# Fitting a helical minibinder to eIF4E

How does a small protein cover an oily patch of another when charged groups lie along its border? Burying nonpolar side chains releases ordered water, but only if their shapes fit, and a charge stripped of water needs a new partner. This site on eukaryotic translation initiation factor 4E (eIF4E), the mRNA cap-binding protein, poses both problems, with aromatic and aliphatic residues lying beside acidic ones.

The target sequence is: MKSPPAQAAPYPGMQQKYFLTAIIFFRWALWFFKNDKSKTWQANLRLISKFDTVEDFWALYNHIQLSSNLMPGCDYSLFKDGIEPMWEDEKNKRGGRWLITLNKQQRRSDLDRFWLETLLCLIGESFDDYSDDVCGAVVNVRTKGDKIAIWTTECENRDAVTHIGRVYKERLGLPQKIVIGYQSHADTATKSGSTTKNRFVV

The starting binder, 72 residues long, is: RNNLEAFVRLELDVFFRRFMRNPEDFPEIQAEYLQFLQALLDAGLMTEEERESAIEEMTEAFNARQARRRRQ

The predicted pose of the binder on its target:
């Protein structure tokens, strides 16, 4: 039997034979947003690439800029293929997000490692059967403080949302005394200048 | 080098989830998993005890899933 075509190893020094292609259950799409003077929000949003293997993910990740090196106003988004990275999407509009807010110092110490851990949670489906509730994740690079969030499809699915939040907090290595919150997209969209309330905390 | 551990962890997770989502493909998935685990052992990235534990964990997860399907 002929071997499949060899792909470039994701890390120098690894033998190709040790890292056969691992097919990911979902196809993922990585998006980039740059806030410039364009008239339309959609014109600022670009699909970078899609992947469905671990090797293709690492090739992509190693090729693109770290979040900490992006200009303020930029986003990365990783979403399941077929779900656009906007709350108006049918899969997102009844959902919400687990929000991680970083201060300015955390851009250097935490932003990139938290974002990578978030991507690993999505691609590796770290939430057991509740990984089906995951839509994607977004990192926002902002002058006033960076944000990372995992988006889920249904904010009323208490068991799924709370399991995802608990596991995510643990994966990020956050101390138990630190509390993170889950906000529905609908509540976020209707607030008038106030902090959106949390539907759940962990 | 630090990203090597993340790469290995993600590969293991993806194998496990592929099995959980496609239990009918278990013999093929298990064969690929064993090949990957052996490669990690040969490269010094996994101990024999860790390899045995990973094999047992996947086998136990398969058996537990089969038992749940029969009850439903």
């Amino acid at each position: 039997m002929k071997s499949p075509p060899a792909q470039a190893a994701p890390y120098p020094g690894m033998q190709q034979k040790y890292f056969l292609t691992a097919i990911i259950f979902f196809r993922w799409a990585l998006w980039f947003f740059k806030n410039d003077k364009s008239k339309t929000w959609q014109a600022n949003l670009r699909l970078i690439s899609k992947f469905d293997t671990v090797e293709d993910f690492w090739a992509l990740y190693n090729h693109i800029q770290l979040s900490s090196n992006l200009m303020p106003g930029c986003d990365y988004s990783l979403f399941k293929d077929g779900i656009e990275p906007m709350w108006e999407d049918e899969k997102n509009k009844r959902g919400g997000r687990w929000l991680i807010t970083l201060n300015k110092q955390q851009r250097r110490s935490d932003l990139d490692r938290f974002w990578l851990e978030t991507l690993l949670c999505l691609i590796g489906e770290s939430f057991d059967d509740y990984s089906d509730d995951v839509c994607g994740a977004v990192v926002n690079v902002r002058t006033k403080g960076d944000k990372i969030a995992i988006w889920t499809t249904e904010c009323e699915n208490r068991d799924a949302v709370t399991h995802i939040g608990r596991v995510y907090k643990e994966r990020l290595g956050l101390p138990q005394k630190i509390v993170i919150g889950y906000q529905s997209h609908a509540d976020t969209a209707t607030k008038s200048g106030s902090t959106t309330k949390n539907r759940f905390v962990v | 080098r630090n990203n090597l551990e993340a790469f290995v962890r993600l590969e293991l997770d993806v194998f496990f989830r592929r099995f959980m989502r496609n239990p009918e493909d278990f013999p093929e998935i298990q064969a690929e998993y064993l090949q990957f685990l052996q490669a990690l052992l040969d490269a010094g990235l996994m101990t024999e005890e860790e390899r045995e534990s990973a094999i047992e964990e996947m086998t136990e997860a398969f058996n537990a899933r089969q038992a749940r399907r029969r009850r439903q």

All structures and binding effects here are computational predictions, with no experimental measurement behind them.

At the start, the binder's first helix lies across the target's Val54, Phe57, Trp58, Leu120 and Ile123 and extends toward its Glu125 and Asp128. The second helix meets the target's Tyr18. Each trial modifies the best design so far and is compared with it.

## Trial 1: p.Arg21Ala + p.Ala39Arg

The binder's Arg21, in helix 1, lies against the target's Phe25 and Phe26 and forms salt bridges with its Glu125 and Asp132. Ala39, in binder helix 2, touches the target's Tyr18.

Computed binding goes down sharply, and the starting design stays. The variant has no reliable placement on the target. Lost salt bridges or crowding by the new arginine could each be responsible.

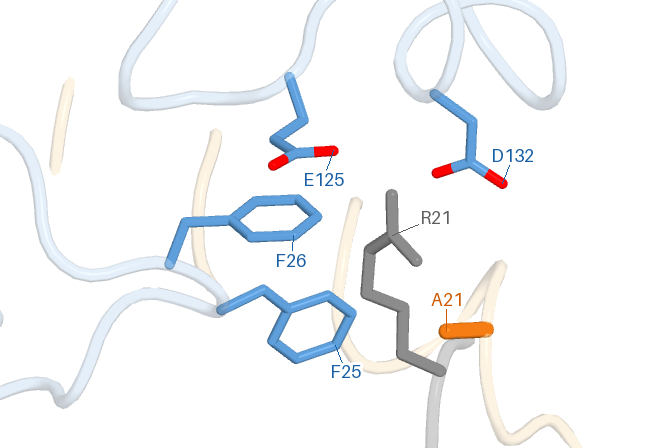
The p.Arg21Ala site with target Phe25, Phe26, Glu125 and Asp132; in close-ups the old side chain is gray, the new one orange and target residues blue. Dashes in these pictures mark polar contacts in a single prediction; a bond that most other predictions lack is treated as absent in the text.

## Trial 2: p.Ala6Pro

Ala6, near the beginning of binder helix 1, rests on the target's Trp58.

The mutation is predicted to stabilize the complex and is carried forward. Proline keeps the Trp58 contact and also reaches the target's Leu116, while a few contacts elsewhere rearrange. Its ring probably adds useful nonpolar surface, and a helix's first turn can accept a residue with no backbone NH.

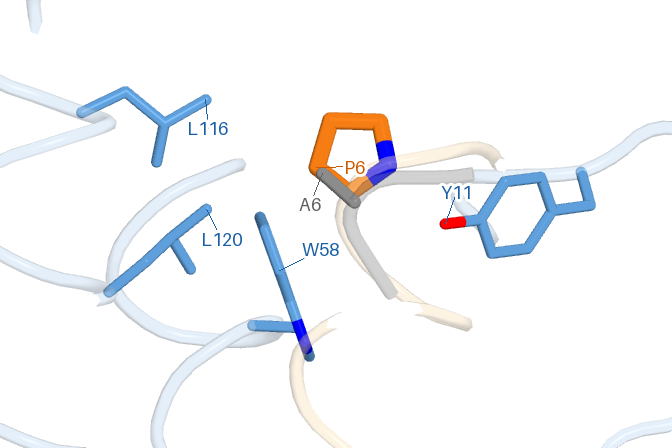
The p.Ala6Pro site with target Tyr11, Trp58, Leu116 and Leu120.

## Trial 3: p.Phe7His + p.Leu10Phe

In binder helix 1, Phe7 touches the target's Pro10, Tyr11 and Trp58. Leu10 sits among the target's Val54, Phe57, Trp58, Leu120 and Ile123.

This variant is predicted to bind far worse and is set aside. The binder shifts: Phe10 loses the target's Phe57 and meets its Gly124, His7 loses its Pro10, and binder Pro6 leaves both its partners. The rigid phenyl ring may fit poorly where leucine sat, though the more polar histidine could also contribute.

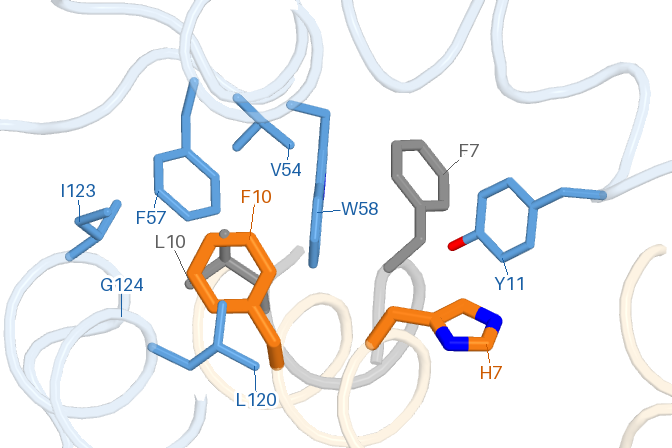
The p.Phe7His and p.Leu10Phe sites with target Tyr11, Val54, Phe57, Trp58, Leu120 and Ile123.

## Trial 4: p.Phe7Met + p.Phe15Leu

The binder's Phe7 lies against the target's Pro10, Tyr11 and Trp58. Phe15, farther along helix 1, has no lasting target contact.

Computed binding goes up, and both mutations are kept. Met7 touches the target's Ala9, Tyr11 and Trp58, Leu15 reaches its Ala22, and binder Val14 gains its Ile123. Flexible aliphatic side chains may settle more easily here than rings do, but neither mutation can be credited alone.

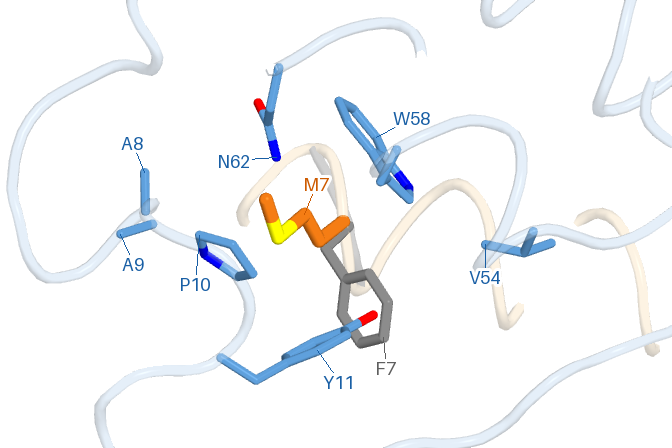
The p.Phe7Met site with target Ala9, Pro10, Tyr11 and Trp58.

## Trial 5: p.Leu10Pro + p.Arg21Lys + p.Asp42Ile + p.Ala43Ile

The binder's Leu10 occupies the nonpolar patch, and its Arg21 bridges to the target's Glu125 and Asp132. In binder helix 2, Asp42 has no regular partner and Ala43 grazes the target's Met14.

The set is predicted to be severely damaging and is dropped. No dependable binding arrangement emerges. Pro10 is the leading suspect, since a mid-helix proline breaks backbone hydrogen bonding and here also replaces a well-packed side chain, but the other mutations are not cleared.

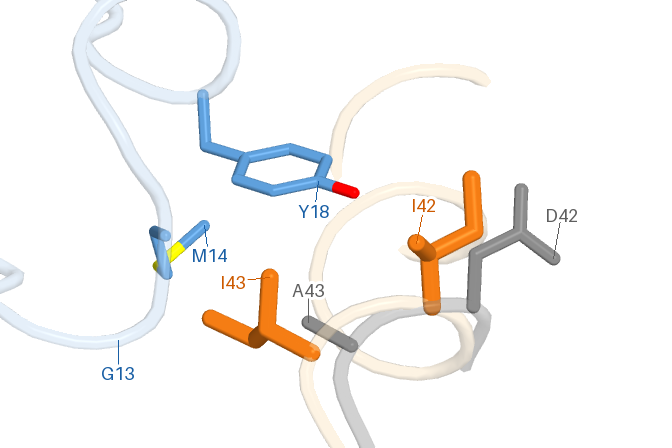
The p.Asp42Ile and p.Ala43Ile sites, laid onto the earlier design's pose, with target Gly13, Met14 and Tyr18.

## Trial 6: p.Glu11Gly + p.Arg17Glu

In binder helix 1, Glu11 touches the target's Leu20 and Ala22. Arg17 lies along the target's Glu125 and Asp128, hydrogen bonding to the latter's backbone.

The pair is predicted to destabilize the complex greatly, so neither mutation is kept. Gly11 only brushes the target's Val54, and Glu17 puts a negative charge beside its Glu125. Repulsion is a likely cost, perhaps compounded by glycine loosening the helix.

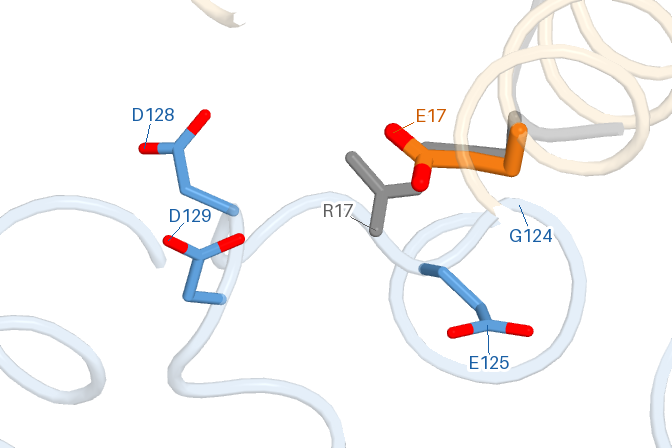
The p.Arg17Glu site with target Gly124, Glu125, Asp128 and Asp129.

## Trial 7: p.Arg18Val + p.Glu32Asp

Arg18, in binder helix 1, makes only glancing contact with the target's Ile23. Glu32, in helix 2, has no consistent partner on the target.

Computed binding goes down, and the pair is discarded. Both positions keep much the same relation to the target, though binder Glu11 loses the target's Ala22. Contacts explain little here; valine and aspartate both favor helices less than the residues they replace, which may matter.

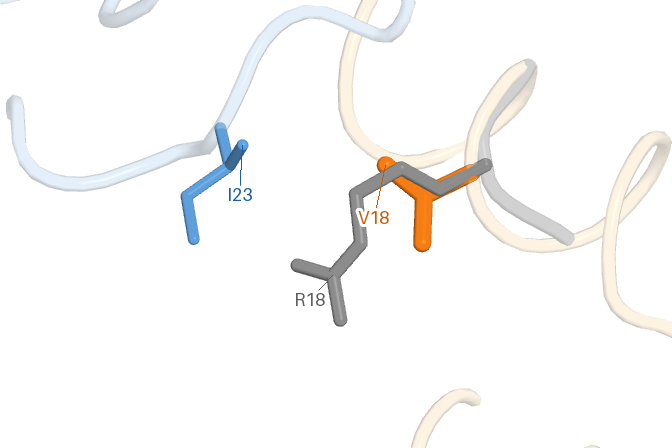
The p.Arg18Val site with target Ile23.

## Trial 8: p.Leu12His + p.Ala43Gln + p.Ser53Ala + p.Glu60Arg

The binder's Ala43 grazes the target's Met14. Leu12 in helix 1, and Ser53 and Glu60 in helix 3, make no sustained target contact.

Together these mutations are predicted to be advantageous, and all are carried forward. Gln43 lightly touches the target's Gly13, Gln16 and Tyr18, while the other three remain off the interface. Binder Arg21 actually loses the target's Phe26 and Asp132, so the contacts do not account for the gain.

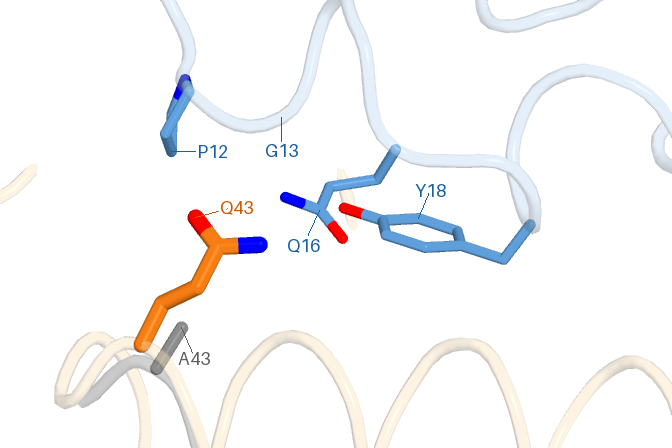
The p.Ala43Gln site, with the old binder laid onto the new pose, beside target Pro12, Gly13, Gln16 and Tyr18.

## Trial 9: p.Arg17Asn

The binder's Arg17 stretches along the target's Glu125 and Asp128.

The change is predicted to be harmful, and arginine stays. Asn17 still touches the target's Glu125 and hydrogen bonds to the backbone of its Gly124, but no longer reaches Asp128. Binder Arg21 regains its lost contacts, yet that does not compensate. A long, positive side chain seems to suit this acidic stretch, consistent with trial 6.

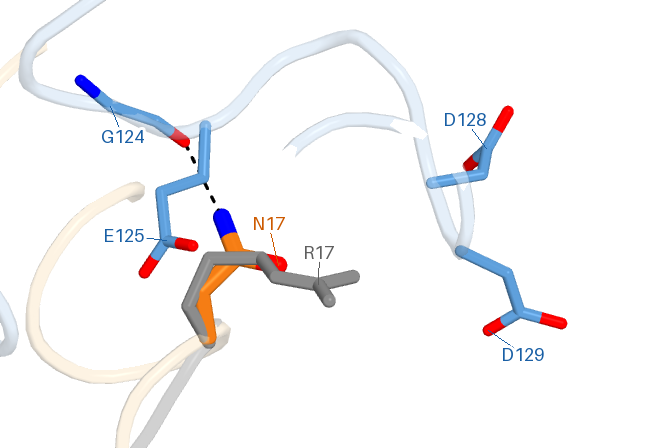
The p.Arg17Asn site with target Gly124, Glu125, Asp128 and Asp129.

## Trial 10: p.Asn3Ile + p.Arg21Phe

Asn3, in the loop before binder helix 1, touches and hydrogen bonds to the target's Tyr11. The binder's Arg21 lies on the target's Phe25 and pairs with its Glu125.

Predicted binding drops steeply, and the variant is abandoned. Neither new side chain holds a target contact. Binder Arg17 takes over the target's Phe25 and Glu125 but leaves its Asp128. One arginine may be unable to do the work of two, although the loss at position 3 could contribute.

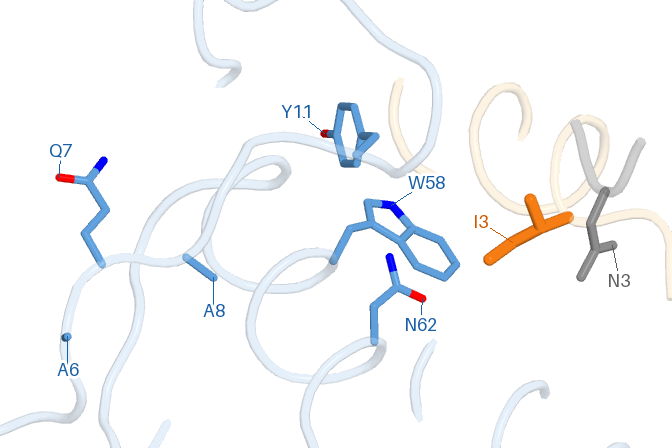
The p.Asn3Ile site with target Tyr11, Trp58 and Asn62.

## Trial 11: p.Arg18Lys + p.Gln35Ala

The binder's Arg18 brushes the target's Ile23, and Gln35, in binder helix 2, brushes the target's Tyr18.

The variant is predicted to bind worse and is not kept. Lys18 retains the light contact, and Ala35 has none. Binder Glu11 and Arg17 even gain hydrogen bonds to the target backbone, so the contacts offer no clear reason for the decline.

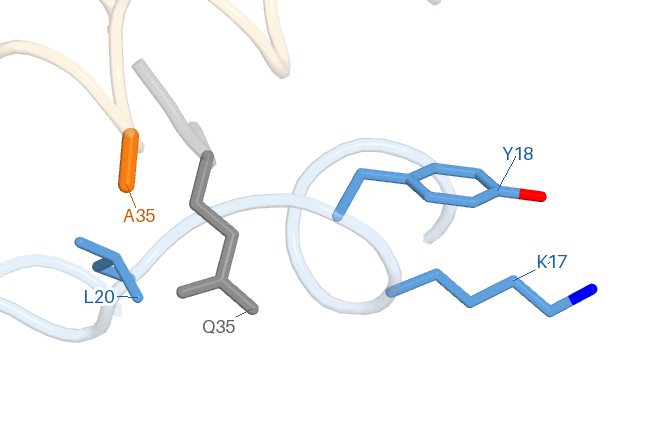
The p.Gln35Ala site with target Lys17, Tyr18 and Leu20.

## Trial 12: p.Gln35Ala

Here the binder's Gln35, with its faint contact to the target's Tyr18, is changed alone.

The mutation is predicted to be harmless, with no clear gain, so the best design so far stands. Ala35 gives up a contact that appears dispensable. This points to p.Arg18Lys, alone or in combination, as the cost in trial 11.

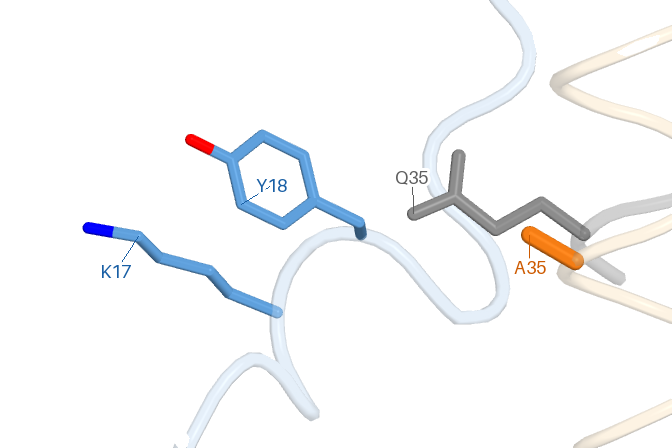
The p.Gln35Ala site with target Lys17 and Tyr18.

## Trial 13: p.Glu56Ala

Glu56, in binder helix 3, lies away from the target.

Computed binding is essentially unchanged, and the mutation is not adopted. Ala56 makes no target contact either, and alanine sits comfortably in helices, so there is probably little to gain or lose.

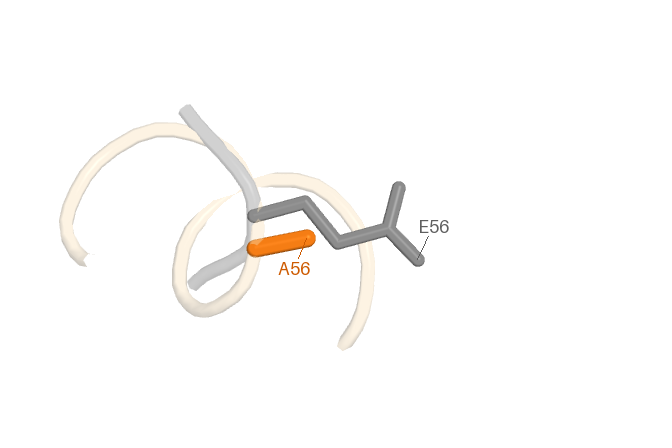
The p.Glu56Ala site, with no target residue close enough to be drawn.

## Trial 14: p.Arg21Gln + p.Glu32Ala

The binder's Arg21 contacts the target's Phe25 and Glu125, while its Glu32 now skims the target's Thr21 and Ala22.

These mutations are predicted to destabilize the complex and are left behind. Gln21 still rests on the target's Phe25 but cannot form the salt bridge, which passes to binder Arg17. Ala32 loses touch, and binder Asp13 and Val14 each lose a contact. The missing positive charge is a plausible cause, though it is not tested alone.

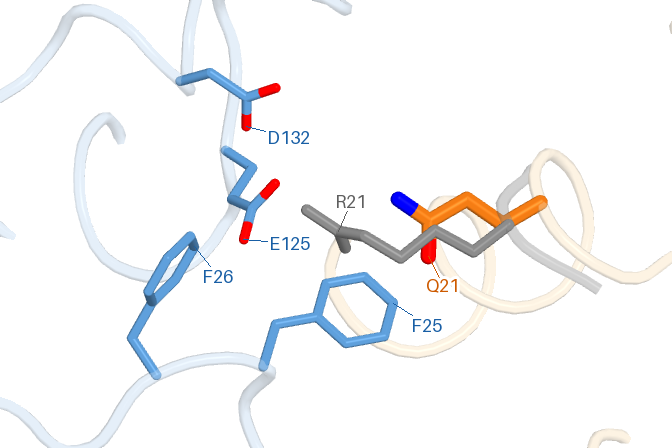
The p.Arg21Gln site with target Phe25, Phe26, Glu125 and Asp132.

## Trial 15: p.Asn3Leu + p.Arg65Glu

The binder's Asn3 hydrogen bonds to the target's Tyr11. Arg65, in binder helix 3, has no steady partner on the target.

The pair is predicted to be helpful and joins the best design so far. Leu3 leaves the target's Tyr11 for its Trp58 and Tyr61, while Glu65 stays off the interface. Covering these rings may outweigh the lost hydrogen bond, although Glu65 could contribute indirectly. Isoleucine found no such contacts in trial 10, perhaps because it branches closer to the backbone or because of the accompanying mutation.

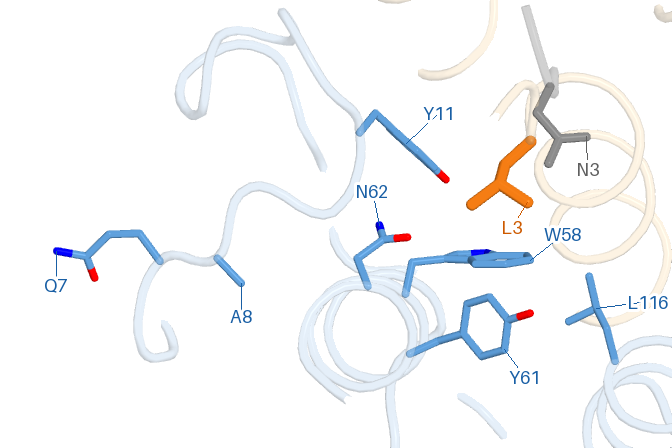
The p.Asn3Leu site with target Tyr11, Trp58, Tyr61 and Leu116.

## Trial 16: p.Pro6Gly + p.Glu11Arg + p.Gln43Ala + p.Leu45Ile

The binder's Pro6 rests on the target's Trp58 and Leu116, and its Glu11 sits near the like-charged target Glu55. Binder Gln43 and the loop residue Leu45 both touch the target's Met14, with Gln43 also hydrogen bonding to the backbone of target Gln15.

Computed binding goes down, and none of these mutations is kept. Arg11 gains a salt bridge to the target's Glu55 and a hydrogen bond to its Leu20 backbone, and Ile45 keeps its Met14 contact. However, Gly6 and Ala43 scarcely reach the target, and binder Val14 loses the target's Ile123. The lost packing probably outweighs the new charge pair.

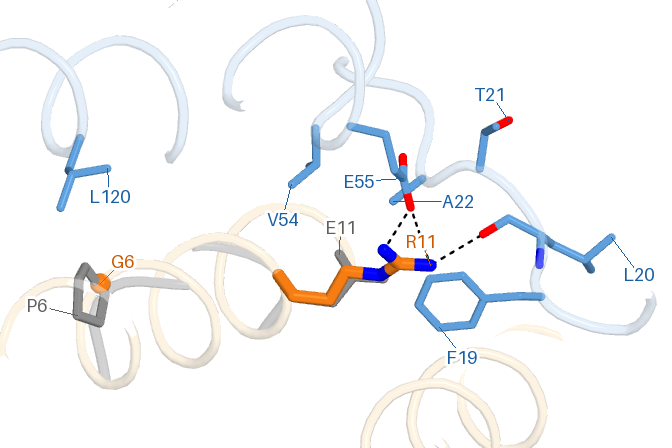
The p.Glu11Arg and p.Pro6Gly sites with target Leu20, Ala22, Val54, Glu55 and Leu120.

## The resulting design

The best design overall comes from trial 15 and also carries the mutations of trials 2, 4 and 8. It is predicted to bind far better than the start, with a confidently modelled interface.

Its sequence is: RNLLEPMVRLEHDVLFRRFMRNPEDFPEIQAEYLQFLQALLDQGLMTEEEREAAIEEMTRAFNAEQARRRRQ

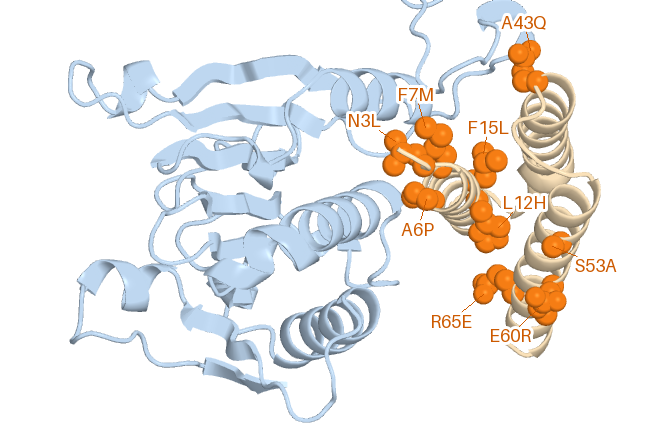
The whole final complex, with the target pale blue, the binder pale orange and side chains that differ from the start as orange spheres.

## What this target wants from a binder

The predictions favor an intact first helix with a closely fitted nonpolar face. Binder Leu3, Pro6, Met7 and Leu10 surround the target's Trp58, with Leu10 and Val14 also covering its Val54 and Ile123. Of these, only Pro6 has its benefit shown by a single mutation.

Along the acidic border, they favor long, positive side chains: binder Arg17 beside the target's Glu125 and Asp128, and Arg21 on its Phe25 and paired with Glu125. Binder Arg9, never varied, pairs with the target's Glu117. Arginine also appears preferable at binder position 18, for reasons the contacts do not reveal.

A second patch comes from binder Ala39 on the target's Tyr18, and Leu40, Gln43 and Leu45 around its Met14. Alanine is predicted to be tolerated at binder positions 35 and 56.

The predictions argue against a short or acidic residue at binder position 17. With less certainty, since these changes came with others, they also disfavor phenylalanine or proline at position 10, glycine within helix 1, and replacing Arg21.